# Shaping a minibinder for a hemerythrin-like protein

A methionine lies at the heart of this binding site, with a glycine-rich loop on one side and charged helical residues nearby. It belongs to a bacterial hemerythrin-like domain-containing protein, the target of a 63-residue helical minibinder. All structures and binding effects here are computed rather than measured.

Target sequence: MASPLTVHEHHHFEKATEALKQEHRIIEKVLGAVEKLTKSPGEIPVELWEKAIDFIRNFADKCHHLKEEGLLFPALEEHGIPREGGPIGMMLFEHEEGRGYVKAMVTALSHAQQDPQAARTELFQNARAYLRLLREHIAKEDQVLFEMVDSALTPEEHKKLLREFDEHEEKELGAGIHEKYLAIAKDLEDRLG

Starting binder: MKEEYIEEFEKYLKEVKESGNIEEAREILREFYNKLYEEYGPDLEDRFLILEAYKRFYNMINR

Co-folded model of the target and the binder:
Amino acid sequence: MASPLTVHEHHHFEKATEALKQEHRIIEKVLGAVEKLTKSPGEIPVELWEKAIDFIRNFADKCHHLKEEGLLFPALEEHGIPREGGPIGMMLFEHEEGRGYVKAMVTALSHAQQDPQAARTELFQNARAYLRLLREHIAKEDQVLFEMVDSALTPEEHKKLLREFDEHEEKELGAGIHEKYLAIAKDLEDRLG
Amino acid sequence: MKEEYIEEFEKYLKEVKESGNIEEAREILREFYNKLYEEYGPDLEDRFLILEAYKRFYNMINR
Repeated sequence: MASPLTVHEHHHFEKATEALKQEHRIIEKVLGAVEKLTKSPGEIPVELWEKAIDFIRNFADKCHHLKEEGLLFPALEEHGIPREGGPIGMMLFEHEEGRGYVKAMVTALSHAQQDPQAARTELFQNARAYLRLLREHIAKEDQVLFEMVDSALTPEEHKKLLREFDEHEEKELGAGIHEKYLAIAKDLEDRLG
Repeated sequence: MKEEYIEEFEKYLKEVKESGNIEEAREILREFYNKLYEEYGPDLEDRFLILEAYKRFYNMINR
């Protein structure tokens, strides 16, 4: 039986934005690792890049950005911030820009054996673009958008979102997703730090 | 993006809100955002400033 302890463990966050900010800190660790990868000499360390991309596609995108897109942003829309012509549209556009860079990174990495110099050039170029985009994206959410969320949403709306985040994570990625990707982030940081 | 321009728009938006039409104020904000984004949005650093300006105006019309 799922215990009340699972619910209490998530009550370390009173606000949905706090949970998302914690995820931003984990994401930033991996962005640091990716930055060091773009500065590394020699052959492309394919295993490390594959770990970083796995984190980005599953934790940063499927876990984090989809919770924003499917749960947080619609809740904010109900408080008079339109989907288009404001910050929500900007965030949605940047999520798609990021997906484009990640797709290009995956494609480049797939050519690493056949054409390593072209693959390296393309991989590093798209990774650097991704880093710049996502660091600015996180800053805008942390410093501007999430303050708007906290001003608009009630404590009850925050609690509802936190439950929906848990449901999203279990449904889409399975139990233990934060533990898994925190370990991947730490491994990347340790090996590249 | 000049602070004087932002302040002038803020005065206009406040006048519209105080005349009793908050929905018009929201639409004017949306149109102003679109103009700012079209002109400045391609530069990532300007996106932050656009968002800060939006937050300031949103708070003013929804308080």

In the starting model, the binder's Tyr33 and Tyr37, on helix 2, join Arg47, Ile50 and Leu51, on helix 3, around that methionine, the target's Met90. Each candidate is made from the best design so far.

## 1. R47S+L51E+Y58F

Is it true that R47S+L51E+Y58F makes the starting design bind less well? Yes, predicted binding is far weaker.

Before these helix 3 mutations, Arg47 forms salt bridges with the target's Glu94 and Glu97, Leu51 nestles among its Pro87, Met90, Lys140 and Val144, and Tyr58 hydrogen-bonds to its His79 backbone. The candidate cannot be placed reliably, so its contacts are unknown. Lost charge pairing and an acid in a largely nonpolar spot are plausible causes. The starting design stays.

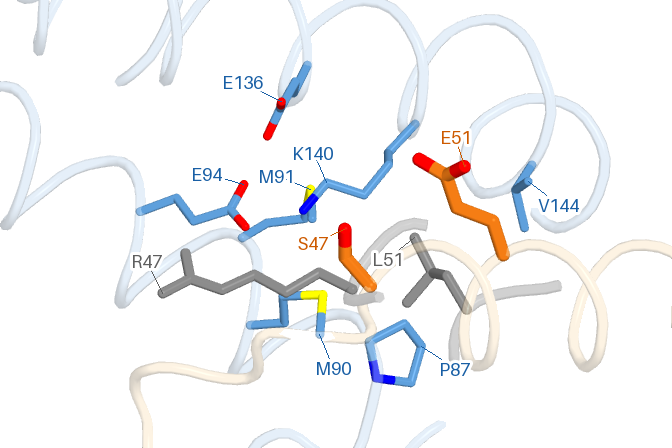
L51E and R47S, with old side chains in gray, new ones in orange, and target residues including Pro87, Met90, Glu94 and Val144 in blue. Dashes in these pictures mark polar contacts in a single prediction; a bond that most other predictions lack is treated as absent in the text.

## 2. R47E+I50V+K55A

How does R47E+I50V+K55A bind compared with the starting design? Much more weakly, by prediction.

The binder's Glu47 finds a salt bridge with the target's Lys140, but sits near the similarly negative Glu94, which arginine had paired with. The shorter Val50 loses steady contact with the target's Met90. Ala55 still touches the target's Met148 but gives up lysine's contact with Val144 and salt bridge to Glu147. Contacts made by the binder's Tyr33, Tyr37 and Leu44 also drop away, suggesting a wider disturbance. None of these mutations is kept.

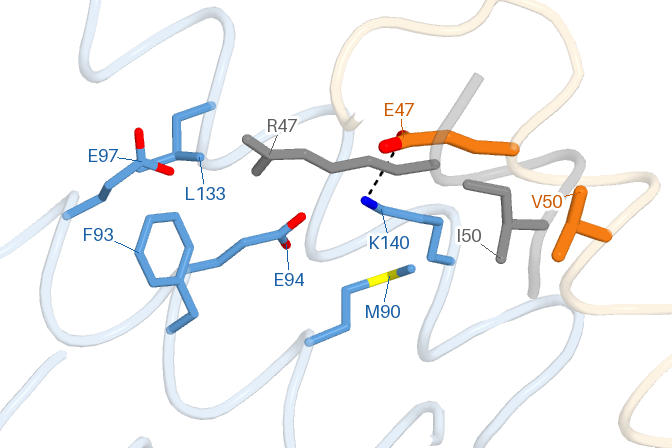
R47E and I50V beside the target's Met90, Glu94, Glu97 and Lys140.

## 3. Y54R+K55T

Does Y54R+K55T raise, lower or preserve binding? It lowers predicted binding sharply.

The binder's Tyr54 lies against the target's Gly86, Pro87 and Met148, while neighboring Lys55 pairs with the target's Glu147. No dependable arrangement emerges for the candidate. Arginine probably suits that uncharged patch poorly, and threonine cannot form a salt bridge, but the two effects cannot be separated. The starting design remains.

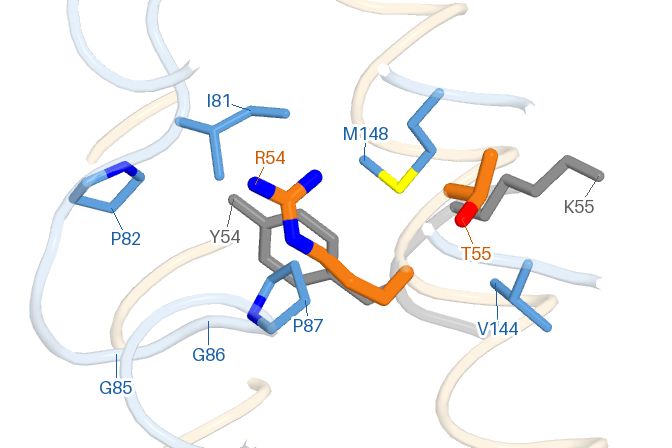
Y54R and K55T, laid onto the earlier design's pose, near the target's Gly86, Pro87, Val144 and Met148.

## 4. L51A+K55D

Would L51A+K55D bind more weakly than the best design so far, or more strongly? Far more weakly, the prediction says.

Again the bound position is uncertain, leaving only the old contacts to reason from. Alanine at binder position 51 would leave a gap between the target's Pro87, Met90 and Val144. Aspartate at 55 would turn an attraction to the target's Glu147 into a likely repulsion. Both mutations are dropped.

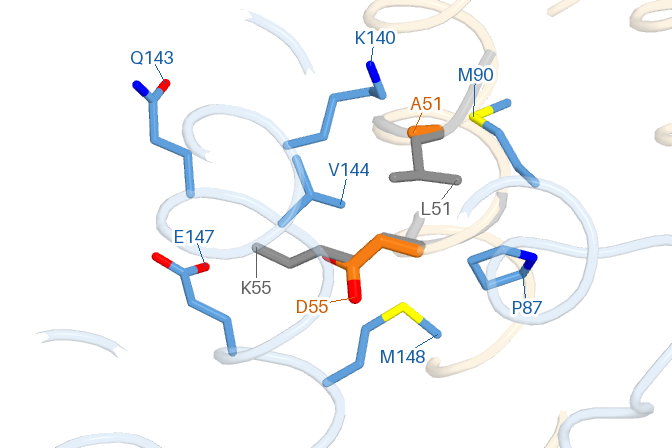
L51A and K55D, overlaid on the earlier design's pose, with the target's Pro87, Met90, Val144 and Glu147.

## 5. Y37F+R47Q+L51F

With Y37F+R47Q+L51F, the binder no longer holds the target as well: true or false? True, and the computed loss is large.

All three original residues touch the target's Met90, and the candidate yields no trustworthy complex. Glutamine lacks the charge that Arg47 offers the target's Glu94 and Glu97, while phenylalanine may be too bulky for Leu51's niche. The effect of removing Tyr37's hydroxyl cannot be read in this company. The starting design stands.

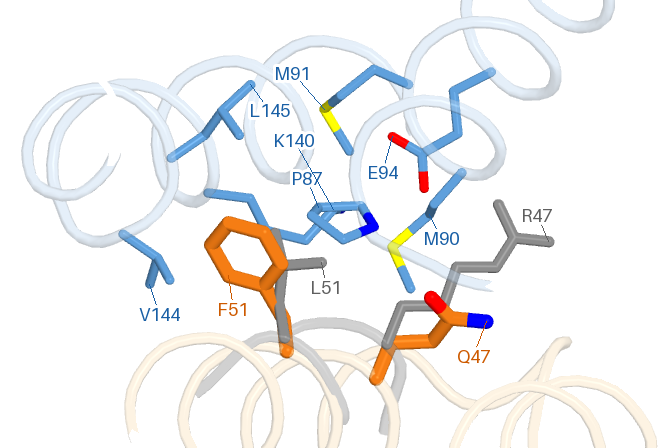
L51F and R47Q, placed on the earlier design's pose, among the target's Pro87, Met90, Glu94, Lys140 and Val144.

## 6. Y58W+R63K

How does Y58W+R63K compare with the best design so far? It is predicted to bind more tightly.

The binder's Trp58 gives up tyrosine's hydrogen bond to the target's His79 backbone, but keeps contact with Ile81 and Met148 and extends to Gly80. At the binder's tail, Lys63 hydrogen-bonds to the target's Ser151, where arginine had no lasting partner. The broader ring, the new bond or both may account for the gain. Both mutations carry forward.

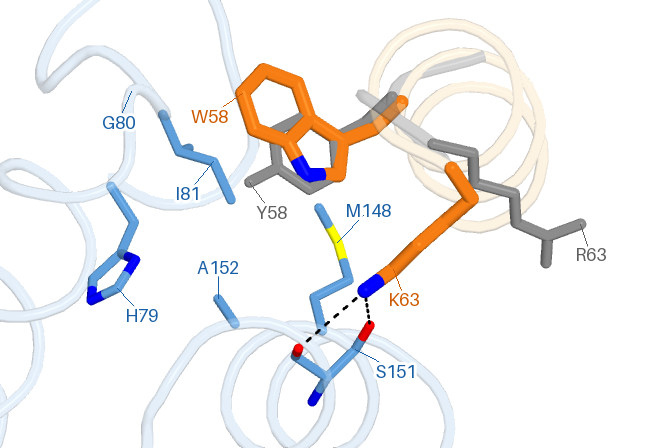
Y58W and R63K with the target's His79, Gly80, Ile81, Met148 and Ser151.

## 7. Y54H+K55R

Is binding raised, lowered or preserved by Y54H+K55R? Modelled binding is greatly lowered.

The binder's Arg55 does what lysine did, touching the target's Val144 and Met148 and pairing with Glu147. His54, however, retains only the target's Pro87, losing Gly86 and Met148. The smaller, more polar ring is therefore the likelier cause. The candidate is set aside.

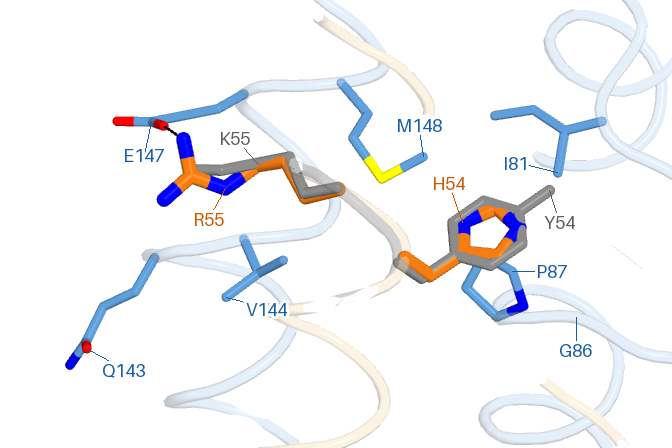
Y54H and K55R near the target's Gly86, Pro87, Glu147 and Met148.

## 8. Y33I+F48L+I50V

Would Y33I+F48L+I50V make a weaker binder or a stronger one? A much weaker one is expected.

The binder's Ile33 only grazes the target's Gly85 and Gly86, losing Met90 and the backbone hydrogen bond to Gly86. Where Phe48 spans the target's Ala139, Lys140, Gln143 and Val144, Leu48 reaches just Lys140. Val50 keeps its Met90 contact this time. All the replacements are hydrophobic, which suggests that size and shape matter too. None is retained.

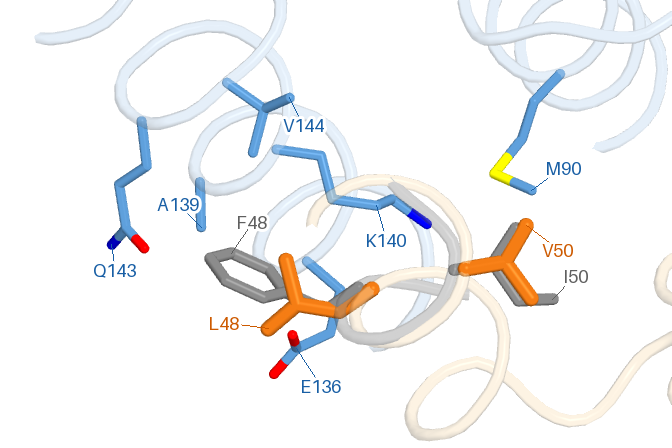
F48L and I50V with the target's Met90, Ala139, Lys140, Gln143 and Val144.

## 9. R30S+Y33L

Is it true that R30S+Y33L binds less well than the best design so far? Yes, predicted binding falls.

On binder helix 2, Ser30 keeps arginine's contact with the target's Gly85 and adds a hydrogen bond to its backbone. Leu33 rests on the target's Gly85 and Gly86, but lacks tyrosine's hydrogen bond and no longer reaches Met90. Those losses make position 33 the more probable cause. Neither mutation goes forward.

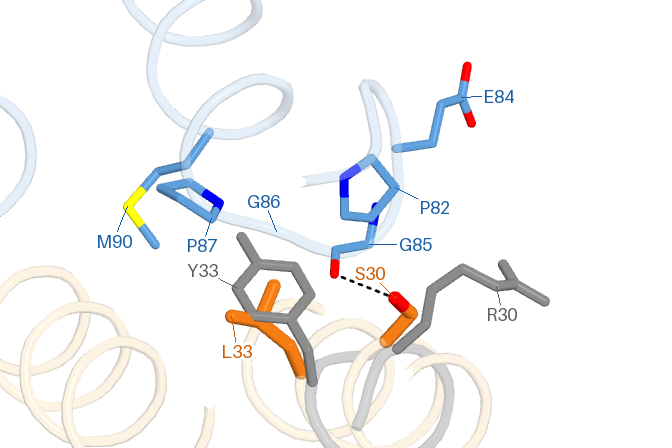
Y33L and R30S beside the target's Gly85, Gly86, Pro87 and Met90.

## 10. E18K+Y33F

How does E18K+Y33F bind relative to the best design so far? About equally well, as computed.

Position 18, on binder helix 1, has no steady target contact before or after. Phe33 loses the hydrogen bond to the target's Gly86 yet still covers Gly85, Gly86 and Met90, so the ring seems to matter more than the hydroxyl. The binder's Leu44 also slips off the target's Glu136, with no evident net cost. Candidate 6 stays in place.

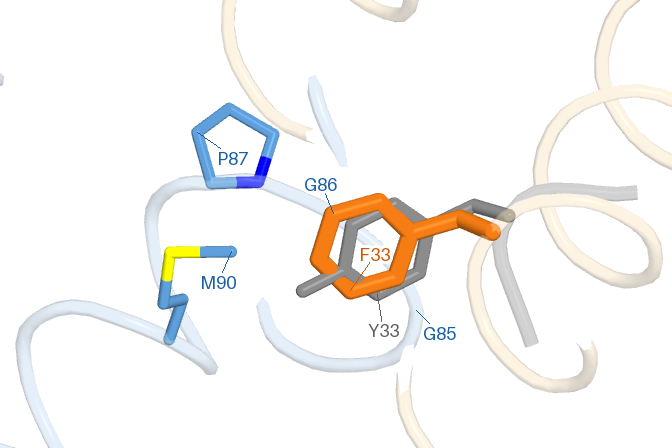
Y33F with the target's Gly85, Gly86, Pro87 and Met90.

## 11. Y12E+Y33H

Does Y12E+Y33H strengthen binding, weaken it or leave it alone? It weakens predicted binding.

The binder's His33 keeps the hydrogen bond to the target's Gly86 but loses Met90, the reverse of phenylalanine's trade. This suggests that reaching the methionine counts for more. Position 12 makes no steady target contact either way, though replacing its tyrosine could affect the binder's own fold. Both mutations are left behind.

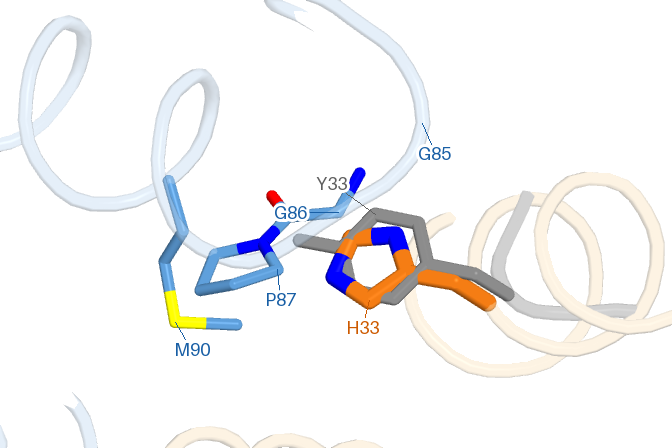
Y33H next to the target's Gly85, Gly86, Pro87 and Met90.

## 12. Y5E+Y33F+Y37F

Would Y5E+Y33F+Y37F bind more weakly or more strongly? More strongly, according to the prediction.

The binder's Phe33 forgoes tyrosine's hydrogen bond but touches the target's Pro87 as well as Gly85, Gly86 and Met90. Phe37 keeps the target's Met90 and adds Phe93, while Arg47 gains packing against the target's Glu94. Shedding both hydroxyls may let the rings settle better on this nonpolar patch. Position 5, on helix 1, remains off the interface, though an indirect contribution is possible. All three mutations carry forward.

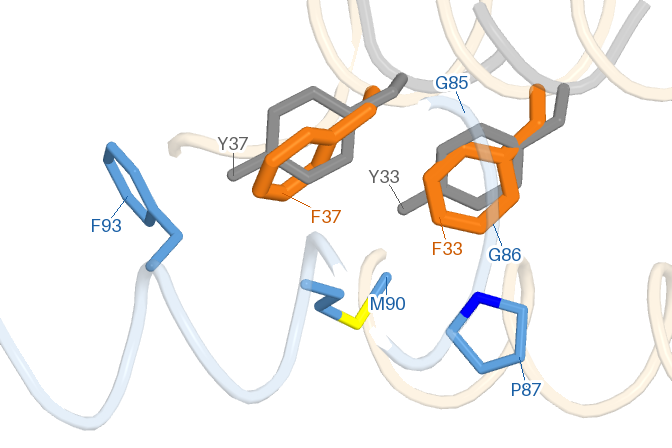
Y33F and Y37F with the target's Gly85, Gly86, Pro87, Met90 and Phe93.

## 13. E10D+N21S+D46L

With E10D+N21S+D46L, binding falls below that of the best design so far: true or false? True, modelled binding is weaker.

These binder positions lie in helix 1, a loop and helix 3, and none steadily touches the target before or after. The binder's Phe33 loses the target's Pro87, hinting at an indirect shift, but the contacts do not explain why. Candidate 12 remains the base.

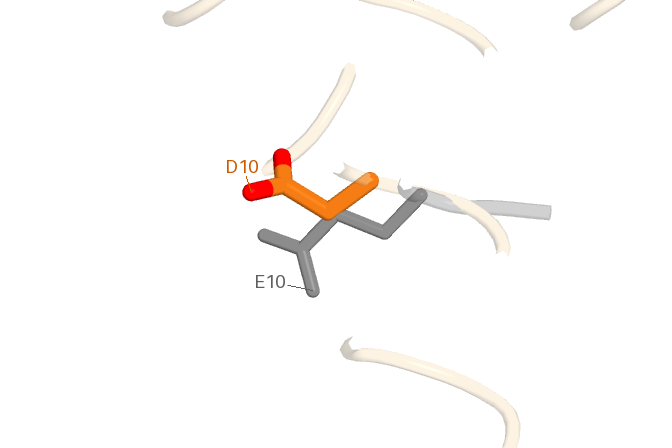
E10D, with no target residue close enough to be drawn.

## 14. F33Y+F37T

How does F33Y+F37T fare against the best design so far? It is predicted to bind more weakly.

The binder's Tyr33 regains its hydrogen bond to the target's Gly86 but loses Pro87. The small, polar Thr37 merely brushes the target's Met90 and misses Phe93. Since tyrosine and phenylalanine at 33 fare similarly in candidate 10, the missing ring at 37 is the likelier cause. Both phenylalanines stay.

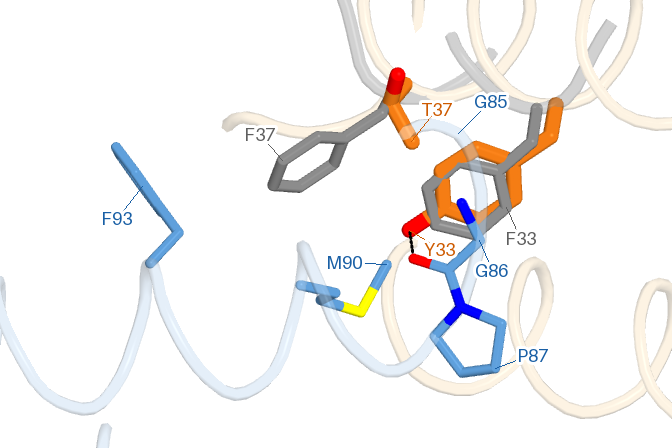
F33Y and F37T near the target's Gly86, Pro87, Met90 and Phe93.

## 15. R30S+E31D+F57L

Does R30S+E31D+F57L raise, lower or preserve binding? It roughly preserves predicted binding.

The binder's Ser30 loses arginine's contact with the target's Pro82, but still touches Gly85 and hydrogen-bonds to its backbone, perhaps an even trade. Binder positions 31 and 57 have no steady target contact in either form. This tolerance of serine also supports Y33L as the main cause of the drop in candidate 9. The mutations are not adopted.

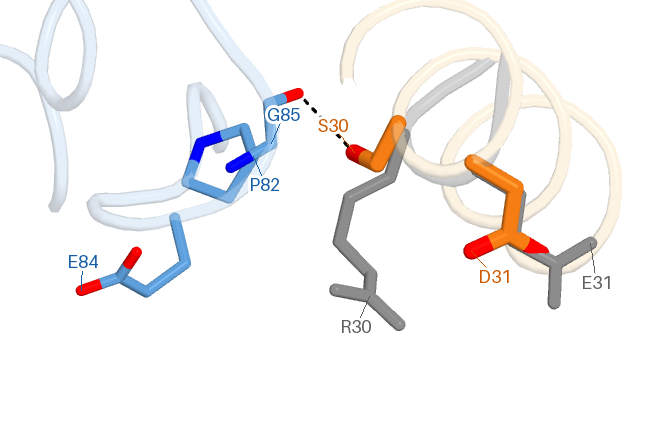
R30S and E31D with the target's Pro82, Glu84 and Gly85.

## What this target wants from a binder

The best design overall is candidate 12, which carries Y5E+Y33F+Y37F+Y58W+R63K. It is predicted to bind better than the starting design, with a confidently modelled interface.

Final binder: MKEEEIEEFEKYLKEVKESGNIEEAREILREFFNKLFEEYGPDLEDRFLILEAYKRFWNMINK

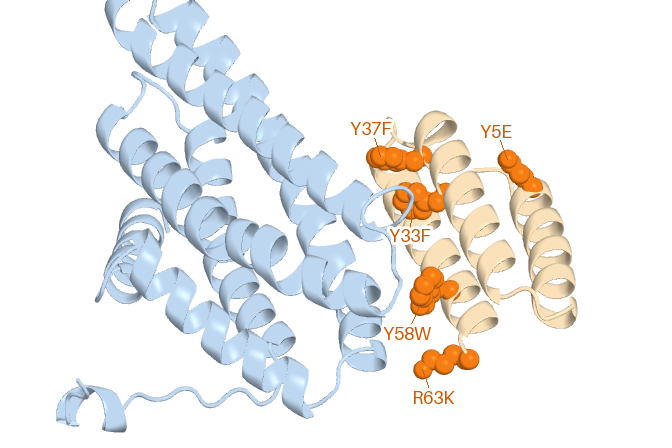
The whole final complex, with the target in pale blue, the binder in pale orange, and side chains that differ from the start as orange spheres.

The predictions favor nonpolar cover around the target's Met90: aromatic rings at binder positions 33 and 37, with paired phenylalanines in the best design, supported by Ile50 and Leu51. They also favor large rings along helix 3, with Phe48 on the target's Ala139 to Val144 stretch, Tyr54 over its Gly86, Pro87 and Met148, and Trp58 against its Gly80, Ile81 and Met148. Trp58's benefit is never separated from that of Lys63, whose hydrogen bond is absent from the final interface.

The favored designs keep positive charge facing the target's acids, with binder Arg47 toward Glu94 and Glu97, and binder Lys55 toward Glu147. Position 30 appears more forgiving.

Because the mutations come in groups, lessons about single positions remain inferences. Still, the predictions argue against removing or reversing those positive charges, making position 51 tiny, bulky or charged, replacing Tyr54 with histidine or arginine, and trading the rings at 33, 37 or 48 for smaller side chains.